# Side-chain swaps in a minibinder against a GGDEF domain-containing protein

The target is a GGDEF domain-containing protein: MSEEHIYDFEVFRALVELEINRIKRYKKSNTFSIAFLYAPNLAKEIEEKKPKGLDIVFKIKSHLRSTDVITPVEEDFVFLFFPETGKKDVEKAIERIKKVFKDKEIIEGIASYPDDGKDKYQLFNKLVDIMNKKLIPVIELSSEEH

The starting minibinder is: MKKRKRKKISKKAWRVIEIVLTYIYPFLSHDGGGFSEEDFEKLIKKVENADSATEALKPIQEFLKEKSKKAQ

The predicted pose of the binder on its target:
Amino acid sequence: MSEEHIYDFEVFRALVELEINRIKRYKKSNTFSIAFLYAPNLAKEIEEKKPKGLDIVFKIKSHLRSTDVITPVEEDFVFLFFPETGKKDVEKAIERIKKVFKDKEIIEGIASYPDDGKDKYQLFNKLVDIMNKKLIPVIELSSEEH
Amino acid sequence: MKKRKRKKISKKAWRVIEIVLTYIYPFLSHDGGGFSEEDFEKLIKKVENADSATEALKPIQEFLKEKSKKAQ
């Protein structure tokens, strides 16, 4: 029962907003990152993998620091918050996560303060931009609609 | 016939759009920043009328960009 480190998206959003305000106020820490991870059928697999129900979210969390935050799975997505972590270190963390889930096509996007944006709108817009340019093409190719 | 196929957005692509509309956009926009129900309805209509998932996400990105400018 280690769900105590999993926060809904409203809390995730508030953490981003608070961290921006702290950086502006104290000017000591100058970076953090947010990310999404997508994996096809992730939500369905969580429903089917019981009773050992090692929540895939728990497994991802085990590769993160205690100060990192992960949201619940929603529509095959999780969101991550990495305080005091630049993009290159987030890339390393995500590469470790990908190695654990080799049988899944994990697609990620990363937005780092301040390089990718200086307010919540810019940072989340960067994630949406990556979804549009990177994730959508992969999803449509894998869907086999025609 | 070509236009009919261009309006088909796959179920999985719609789920990405829904994540953005359901979780990312409303949480970002509820902070008391002059966002009217009319503005949201106009956005939803643009998303629903898009010919592809790529085009459906662009109005959302433009709205977030405008919110950023107003928050500055």
């Amino acid at each position: 029962m280690s769900e105590e480190h999993i926060y809904d998206f409203e809390v995730f959003r508030a953490l981003v907003e608070l961290e921006i305000n702290r950086i502006k106020r104290y000017k000591k820490s100058n970076t953090f990152s947010i990310a999404f991870l997508y994996a096809p059928n992730l939500a369905k697999e969580i429903e089917e993998k019981k009773p050992k129900g090692l929540d895939i979210v728990f497994k991802i969390k085990s590769h993160l620091r205690s100060t990192d935050v992960i949201t619940p799975v929603e529509e095959d997505f999780v969101f991550l918050f990495f305080p005091e972590t630049g993009k290159k270190d987030v890339e390393k963390a995500i590469e470790r996560i990908k190695k654990v889930f080799k049988d899944k096509e994990i697609i990620e996007g990363i937005a780092s303060y301040p390089d990718d944006g200086k307010d919540k709108y810019q940072l989340f817009n960067k994630l949406v931009d990556i979804m549009n340019k990177k994730l959508i093409p992969v999803i449509e190719l894998s869907s086999e609609e025609h | 016939m070509k236009k009919r196929k261009r309006k088909k957005i796959s179920k999985k692509a719609w789920r990405v759009i829904e994540i953005v509309l359901t979780y990312i956009y409303p949480f970002l926009s509820h902070d008391g920043g002059g966002f009217s129900e009319e503005d949201f309805e106009k956005l939803i209509k643009k998303v629903e009328n898009a010919d592809s998932a790529t085009e459906a996400l662009k109005p959302i990105q433009e709205f977030l960009k405008e919110k950023s400018k107003k928050a500055q």

All structures and outcomes here are computed predictions rather than measurements, and real binding may differ.

## Trial 1: I19→V + Q72→R

Binder I19, in helix 1, rests against target E74, E75 and F77, while the terminal Q72 makes no lasting contact. The sequence containing both swaps is predicted to bind about as tightly as the start, which remains the current lead. V19 trades target E74 for F79 and R72 stays free, suggesting that a smaller branched side chain fits comparably.

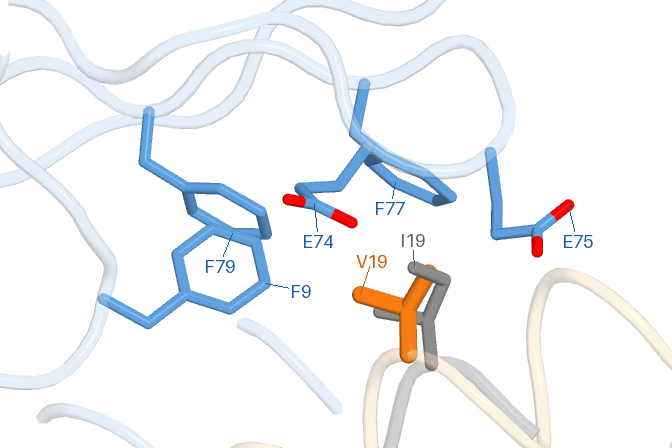
I19→V, with the old side chain gray, the new one orange, and target residues including E74, E75, F77 and F79 blue. In every panel, a dashed line is a polar contact in that particular model; some don't hold up in repeat predictions, and the text doesn't count them.

## Trial 2: K12→V + L64→E

Binder K12 in helix 1 grazes target Y38, P40, N41 and I139, and L64 in helix 3 meets target N125. For this variant, predicted binding deteriorates sharply. No reliable complex emerges. A charge in place of interface leucine may be costly, though the swaps are not separated.

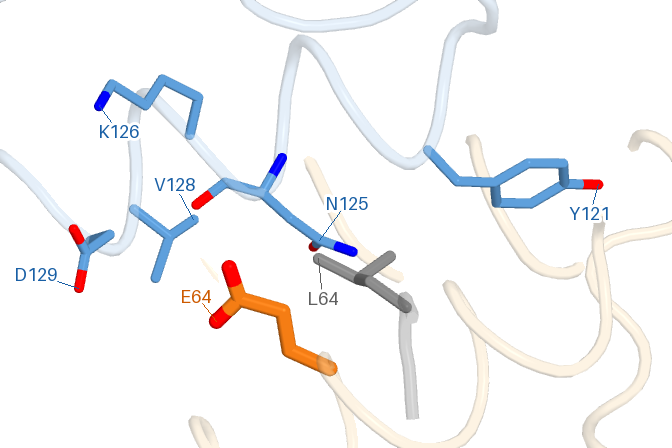
L64→E beside target Y121, N125, V128 and D129.

## Trial 3: I24→W + L57→E + Q61→T

Binder I24 touches target F124, L57 lies across target V128, N132 and I136, and Q61 hydrogen-bonds to target N125 and D129. Taken together, the swaps are predicted to strongly disfavor binding. The binder cannot be placed with confidence. Crowding at 24, a charge against nonpolar surface at 57 and shorter reach at 61 are all plausible causes.

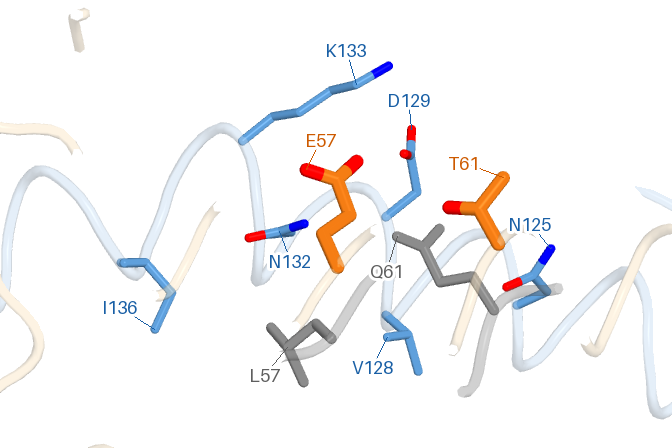
L57→E + Q61→T laid onto the earlier pose, near target N125, V128, D129, N132 and I136.

## Trial 4: L28→M + A53→L + L64→M

Binder L28 has no steady partner, while A53 and L64 meet target I136 and N125, respectively. With these swaps, the modelled association deteriorates. M64 adds target Y121 and F124, but L53 only brushes I136 and binder I24 loses F124. The new side chains may shift how the helices sit.

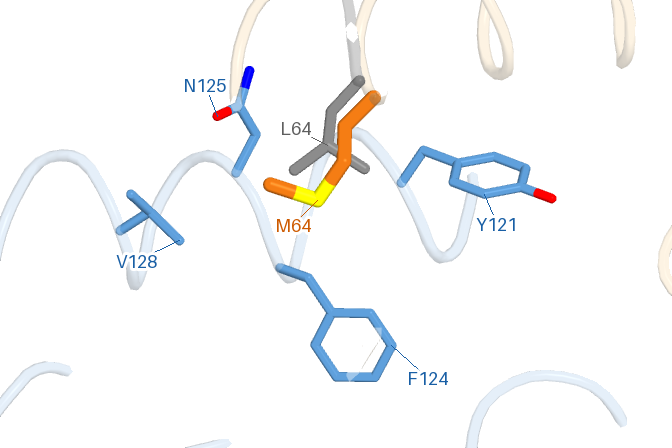
L64→M among target Y121, F124, N125 and V128.

## Trial 5: I19→A + K58→E + A71→D

Binder I19 contacts target E74, E75 and F77; in helix 3, K58 skims target N132 and A71 touches target Y121. This sequence is expected to bind with about unchanged tightness. A19 keeps target E75 and F77, and D71 hydrogen-bonds to Y121, while binder T54 loses its backbone bond to target N132. Small gains and losses may cancel.

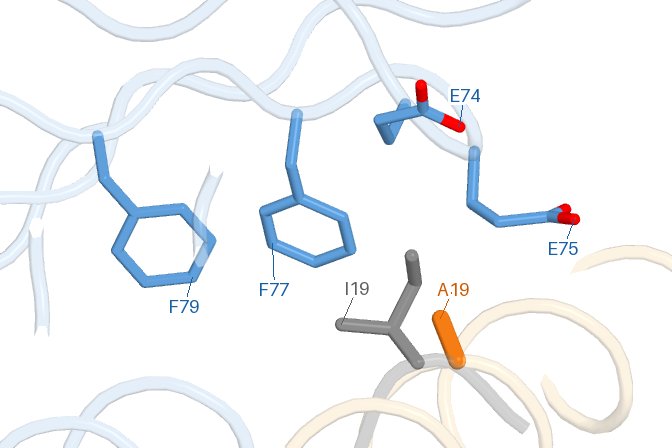
I19→A near target E74, E75, F77 and F79.

## Trial 6: I19→A + F27→N + L28→A

Along binder helix 1, I19 meets target E74, E75 and F77, F27 leans on target R13, and L28 is unengaged. For this variant, predicted binding persists about unchanged, and the start stays the current lead. N27 keeps R13 and hydrogen-bonds to target K120, which may make up for the missing ring.

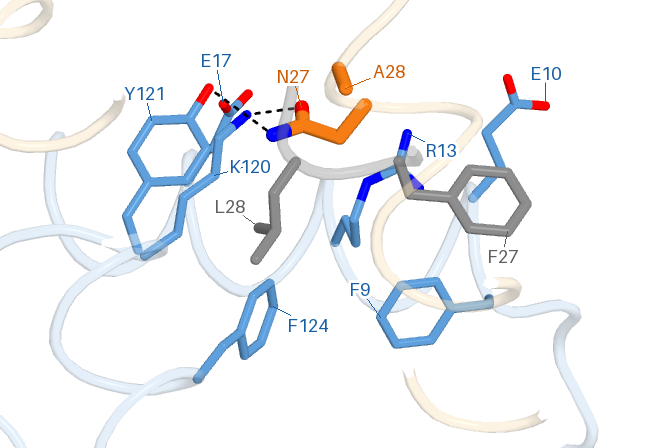
F27→N + L28→A near target R13, K120 and Y121.

## Trial 7: T54→H + L64→W

In binder helix 3, T54 hydrogen-bonds to target N132 and L64 touches target N125. As a pair, the swaps are predicted to disfavor binding. H54 keeps the bonds and W64 spreads over target Y121, F124, N125 and V128, but binder Q61 no longer rests on target D129, and binder R15 loses its salt bridge to target E75. The bulky indole may displace other contacts.

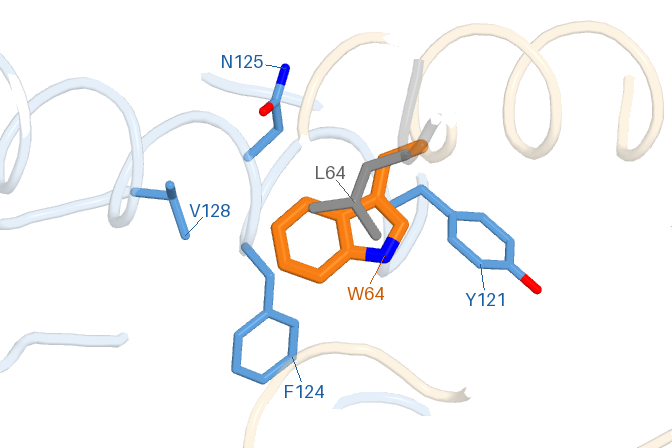
L64→W among target Y121, F124, N125 and V128.

## Trial 8: T54→Q + L57→S

Binder T54 bonds to target N132, and L57 covers target V128, N132 and I136. With these swaps, the computed association deteriorates greatly. Q54 loses the hydrogen bonds, and S57 forms one to N132 but gives up V128 and I136. A polar bond seems a poor substitute for that nonpolar cover.

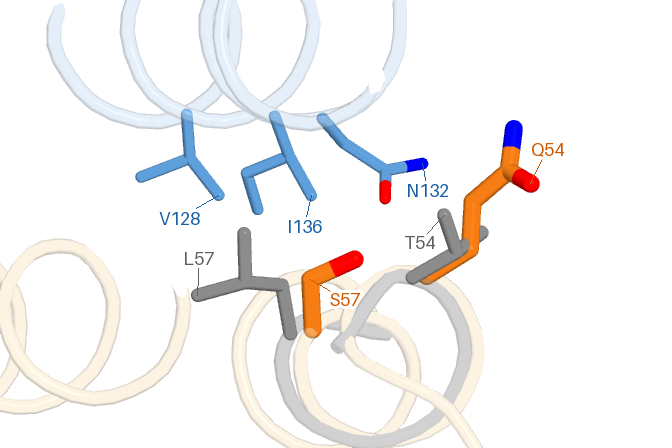
T54→Q + L57→S beside target V128, N132 and I136.

## Trial 9: V16→Y + Q61→H + S68→M

Binder V16 nestles among target F77, M131, L135 and I136. Binder Q61 hydrogen-bonds to target N125 and D129, and S68 to target D119 and Q122. The sequence containing these swaps is predicted to bind far more loosely. It yields no dependable structure; tyrosine may overfill its pocket, and methionine cannot reproduce serine's hydrogen bonds.

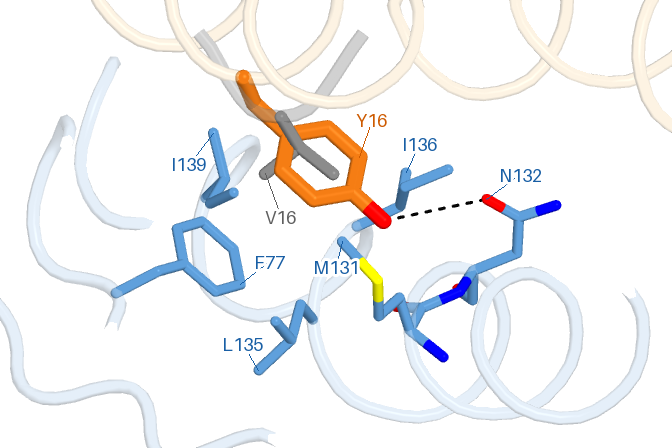
V16→Y among target F77, M131, L135 and I136.

## Trial 10: V16→L + I24→M + D31→Q

Binder V16 occupies the pocket by target F77 and M131, I24 touches target F124, and loop residue D31 forms a salt bridge with target K120. For this variant, predicted binding deteriorates. L16 loses M131, M24 keeps F124, and Q31 lets go of the target. Extra bulk at 16 or the missing salt bridge could be responsible.

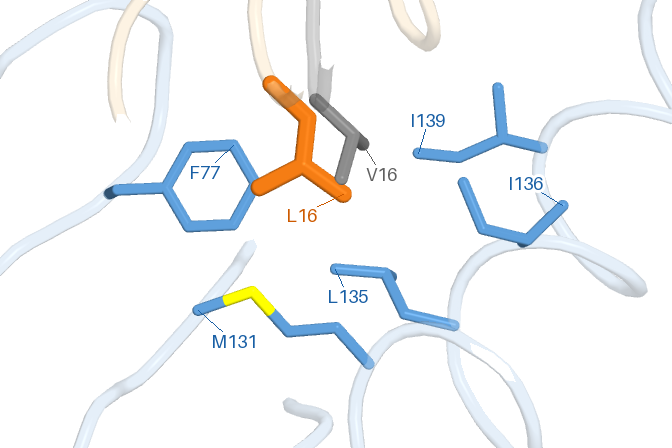
V16→L among target F77, M131, L135 and I136.

## Trial 11: L28→F + L57→F

Binder L28 makes no regular contact, whereas L57 sits on target V128, N132 and I136. Taken together, the swaps are predicted to favor binding, and this variant becomes the current lead. F57 keeps the same partners, F28 stays off the target, and binder S10 gains a hydrogen bond to target E140. The ring at 57 may cover its patch more fully, although F28 could contribute through the binder's fold.

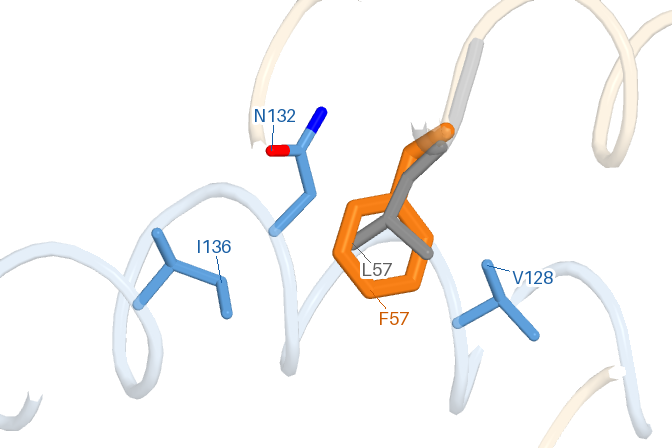
L57→F against target V128, N132 and I136.

## Trial 12: I24→P + Q61→K + L64→I

In the current lead, I24 touches target F124, Q61 bonds to target N125 and D129, and L64 meets target Y121 and N125. With these swaps, the modelled association deteriorates severely. There is no trustworthy pose to inspect. Proline probably disrupts helix 1, and the other swaps may add to the loss.

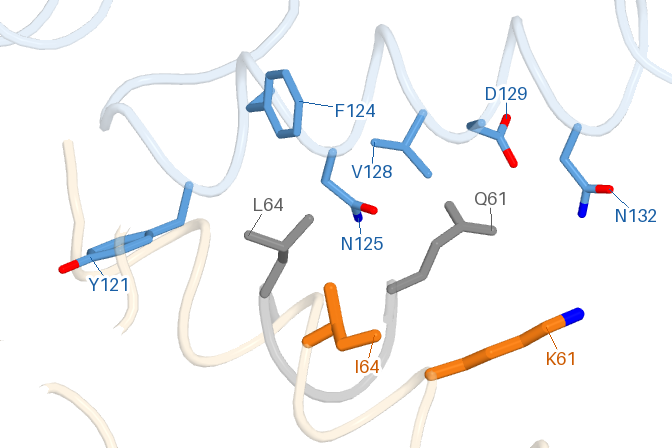
Q61→K + L64→I laid onto the earlier pose, near target Y121, N125 and D129.

## Trial 13: R15→E + V16→A + I19→V

Binder R15 forms a salt bridge with target E75, V16 touches target F77, L135 and I136, and I19 meets target E75, F77 and F79. This sequence is predicted to bind more tightly and becomes the current lead. A16 retains only F77, V19 adds target F9 and E74, and binder K12 pairs with target D76. Smaller side chains may let helix 1 settle closer, outweighing the repulsion between E15 and target E75 and D76. Since I19→V brings no gain in trial 1, its context probably matters.

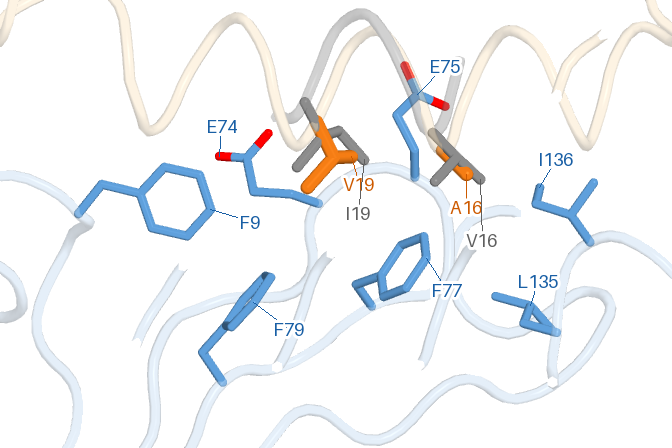
V16→A + I19→V near target F9, E74, E75, F77 and F79.

## Trial 14: P26→R + S68→E

Binder P26, in helix 1, rests on target R13, and S68 hydrogen-bonds to target D119 and Q122. For this variant, predicted binding falls far below that of the current lead. R26 forms salt bridges with target E10 and E74, but binder K12 loses its bridge to target D76. E68 keeps the Q122 bond yet puts a negative charge beside D119, a likely source of repulsion.

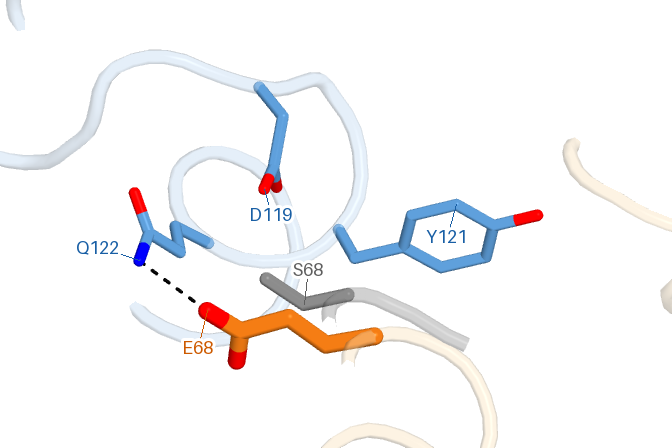
S68→E beside target D119, Y121 and Q122.

## Trial 15: V19→T + V20→A + T22→L

Binder V19 contacts target F9, E74, E75, F77 and F79, V20 meets target F124, V128 and M131, and T22 touches target F9. As a set, the swaps are expected to strongly disfavor binding. T19 keeps only F77 and F79, and A20 only V128, while L22 stays on F9. Thinner nonpolar packing at the center of the interface is the likely cost.

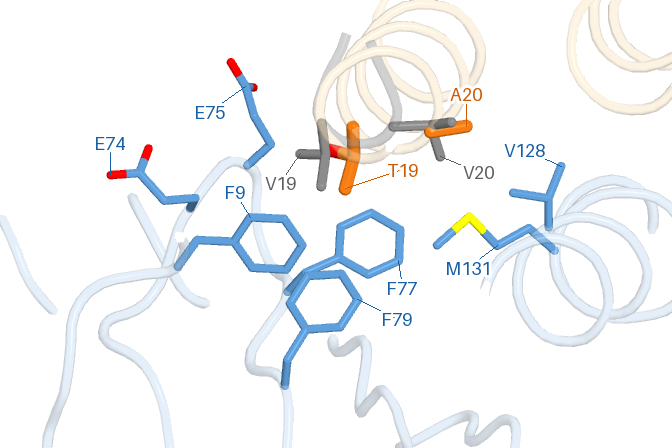
V19→T + V20→A near target F77, F79, V128 and M131.

## Trial 16: L64→I + S68→E

Binder L64 lies against target Y121 and N125, and S68 bonds to target D119 and Q122. With these swaps, the computed association deteriorates steeply. I64 keeps both partners, while E68 again replaces the D119 bond with a like-charge encounter. The recurrence points toward glutamate at 68, though no trial tests it alone.

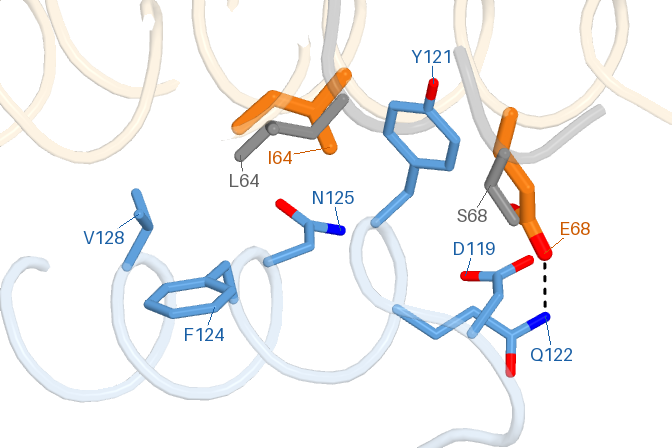
L64→I + S68→E near target D119, Y121, Q122 and N125.

## Trial 17: P26→R + Q61→K

Binder P26 touches target R13, and Q61 hydrogen-bonds to target N125 and D129 while resting on V128. This sequence is predicted to bind much more loosely. R26 and K61 form salt bridges with target E74 and D129, respectively, but the R13 contact at 26 goes, as do the N125 bond and V128 contact at 61. The new charge pairs apparently cannot replace the earlier fit.

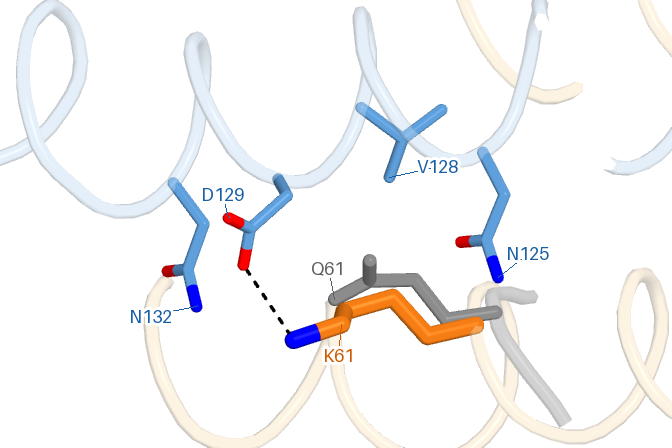
Q61→K beside target N125, V128, D129 and N132.

## The final design and what the target favors

The best design by prediction comes from trial 13 and carries R15→E + V16→A + I19→V + L28→F + L57→F: MKKRKRKKISKKAWEAIEVVLTYIYPFFSHDGGGFSEEDFEKLIKKVENADSATEAFKPIQEFLKEKSKKAQ

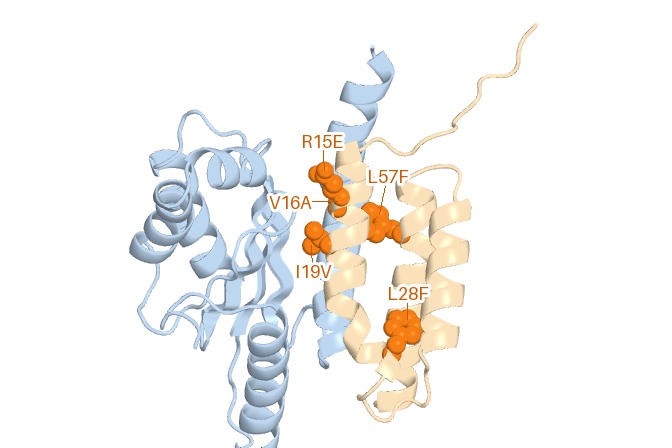
The final complex, with the target pale blue, the binder pale orange and side chains that differ from the start as orange spheres.

The predictions favor compact nonpolar side chains on binder helix 1: alanine at 16, valine at 19 and 20, and isoleucine at 24, facing target F77, F79, F124 and M131. Binder Y23 extends this surface to target F9 and F12. On helix 3 they favor a large hydrophobe, phenylalanine, at 57 over target V128 and I136, and leucine at 64. Neutral hydrogen bonders complete the interface, with binder T54 meeting target N132, Q61 meeting target N125 and D129, and S68 meeting target D119 and Q122.

Binder positions 27, 28, 58, 71 and 72 appear tolerant. The predictions disfavor variants with added bulk at 16, a smaller side chain at 20, arginine at 26, polar residues at 57, glutamate at 68, or any tested replacement at 61 or 64, even when new contacts form. Because every trial combines swaps, these preferences for single positions remain inferences.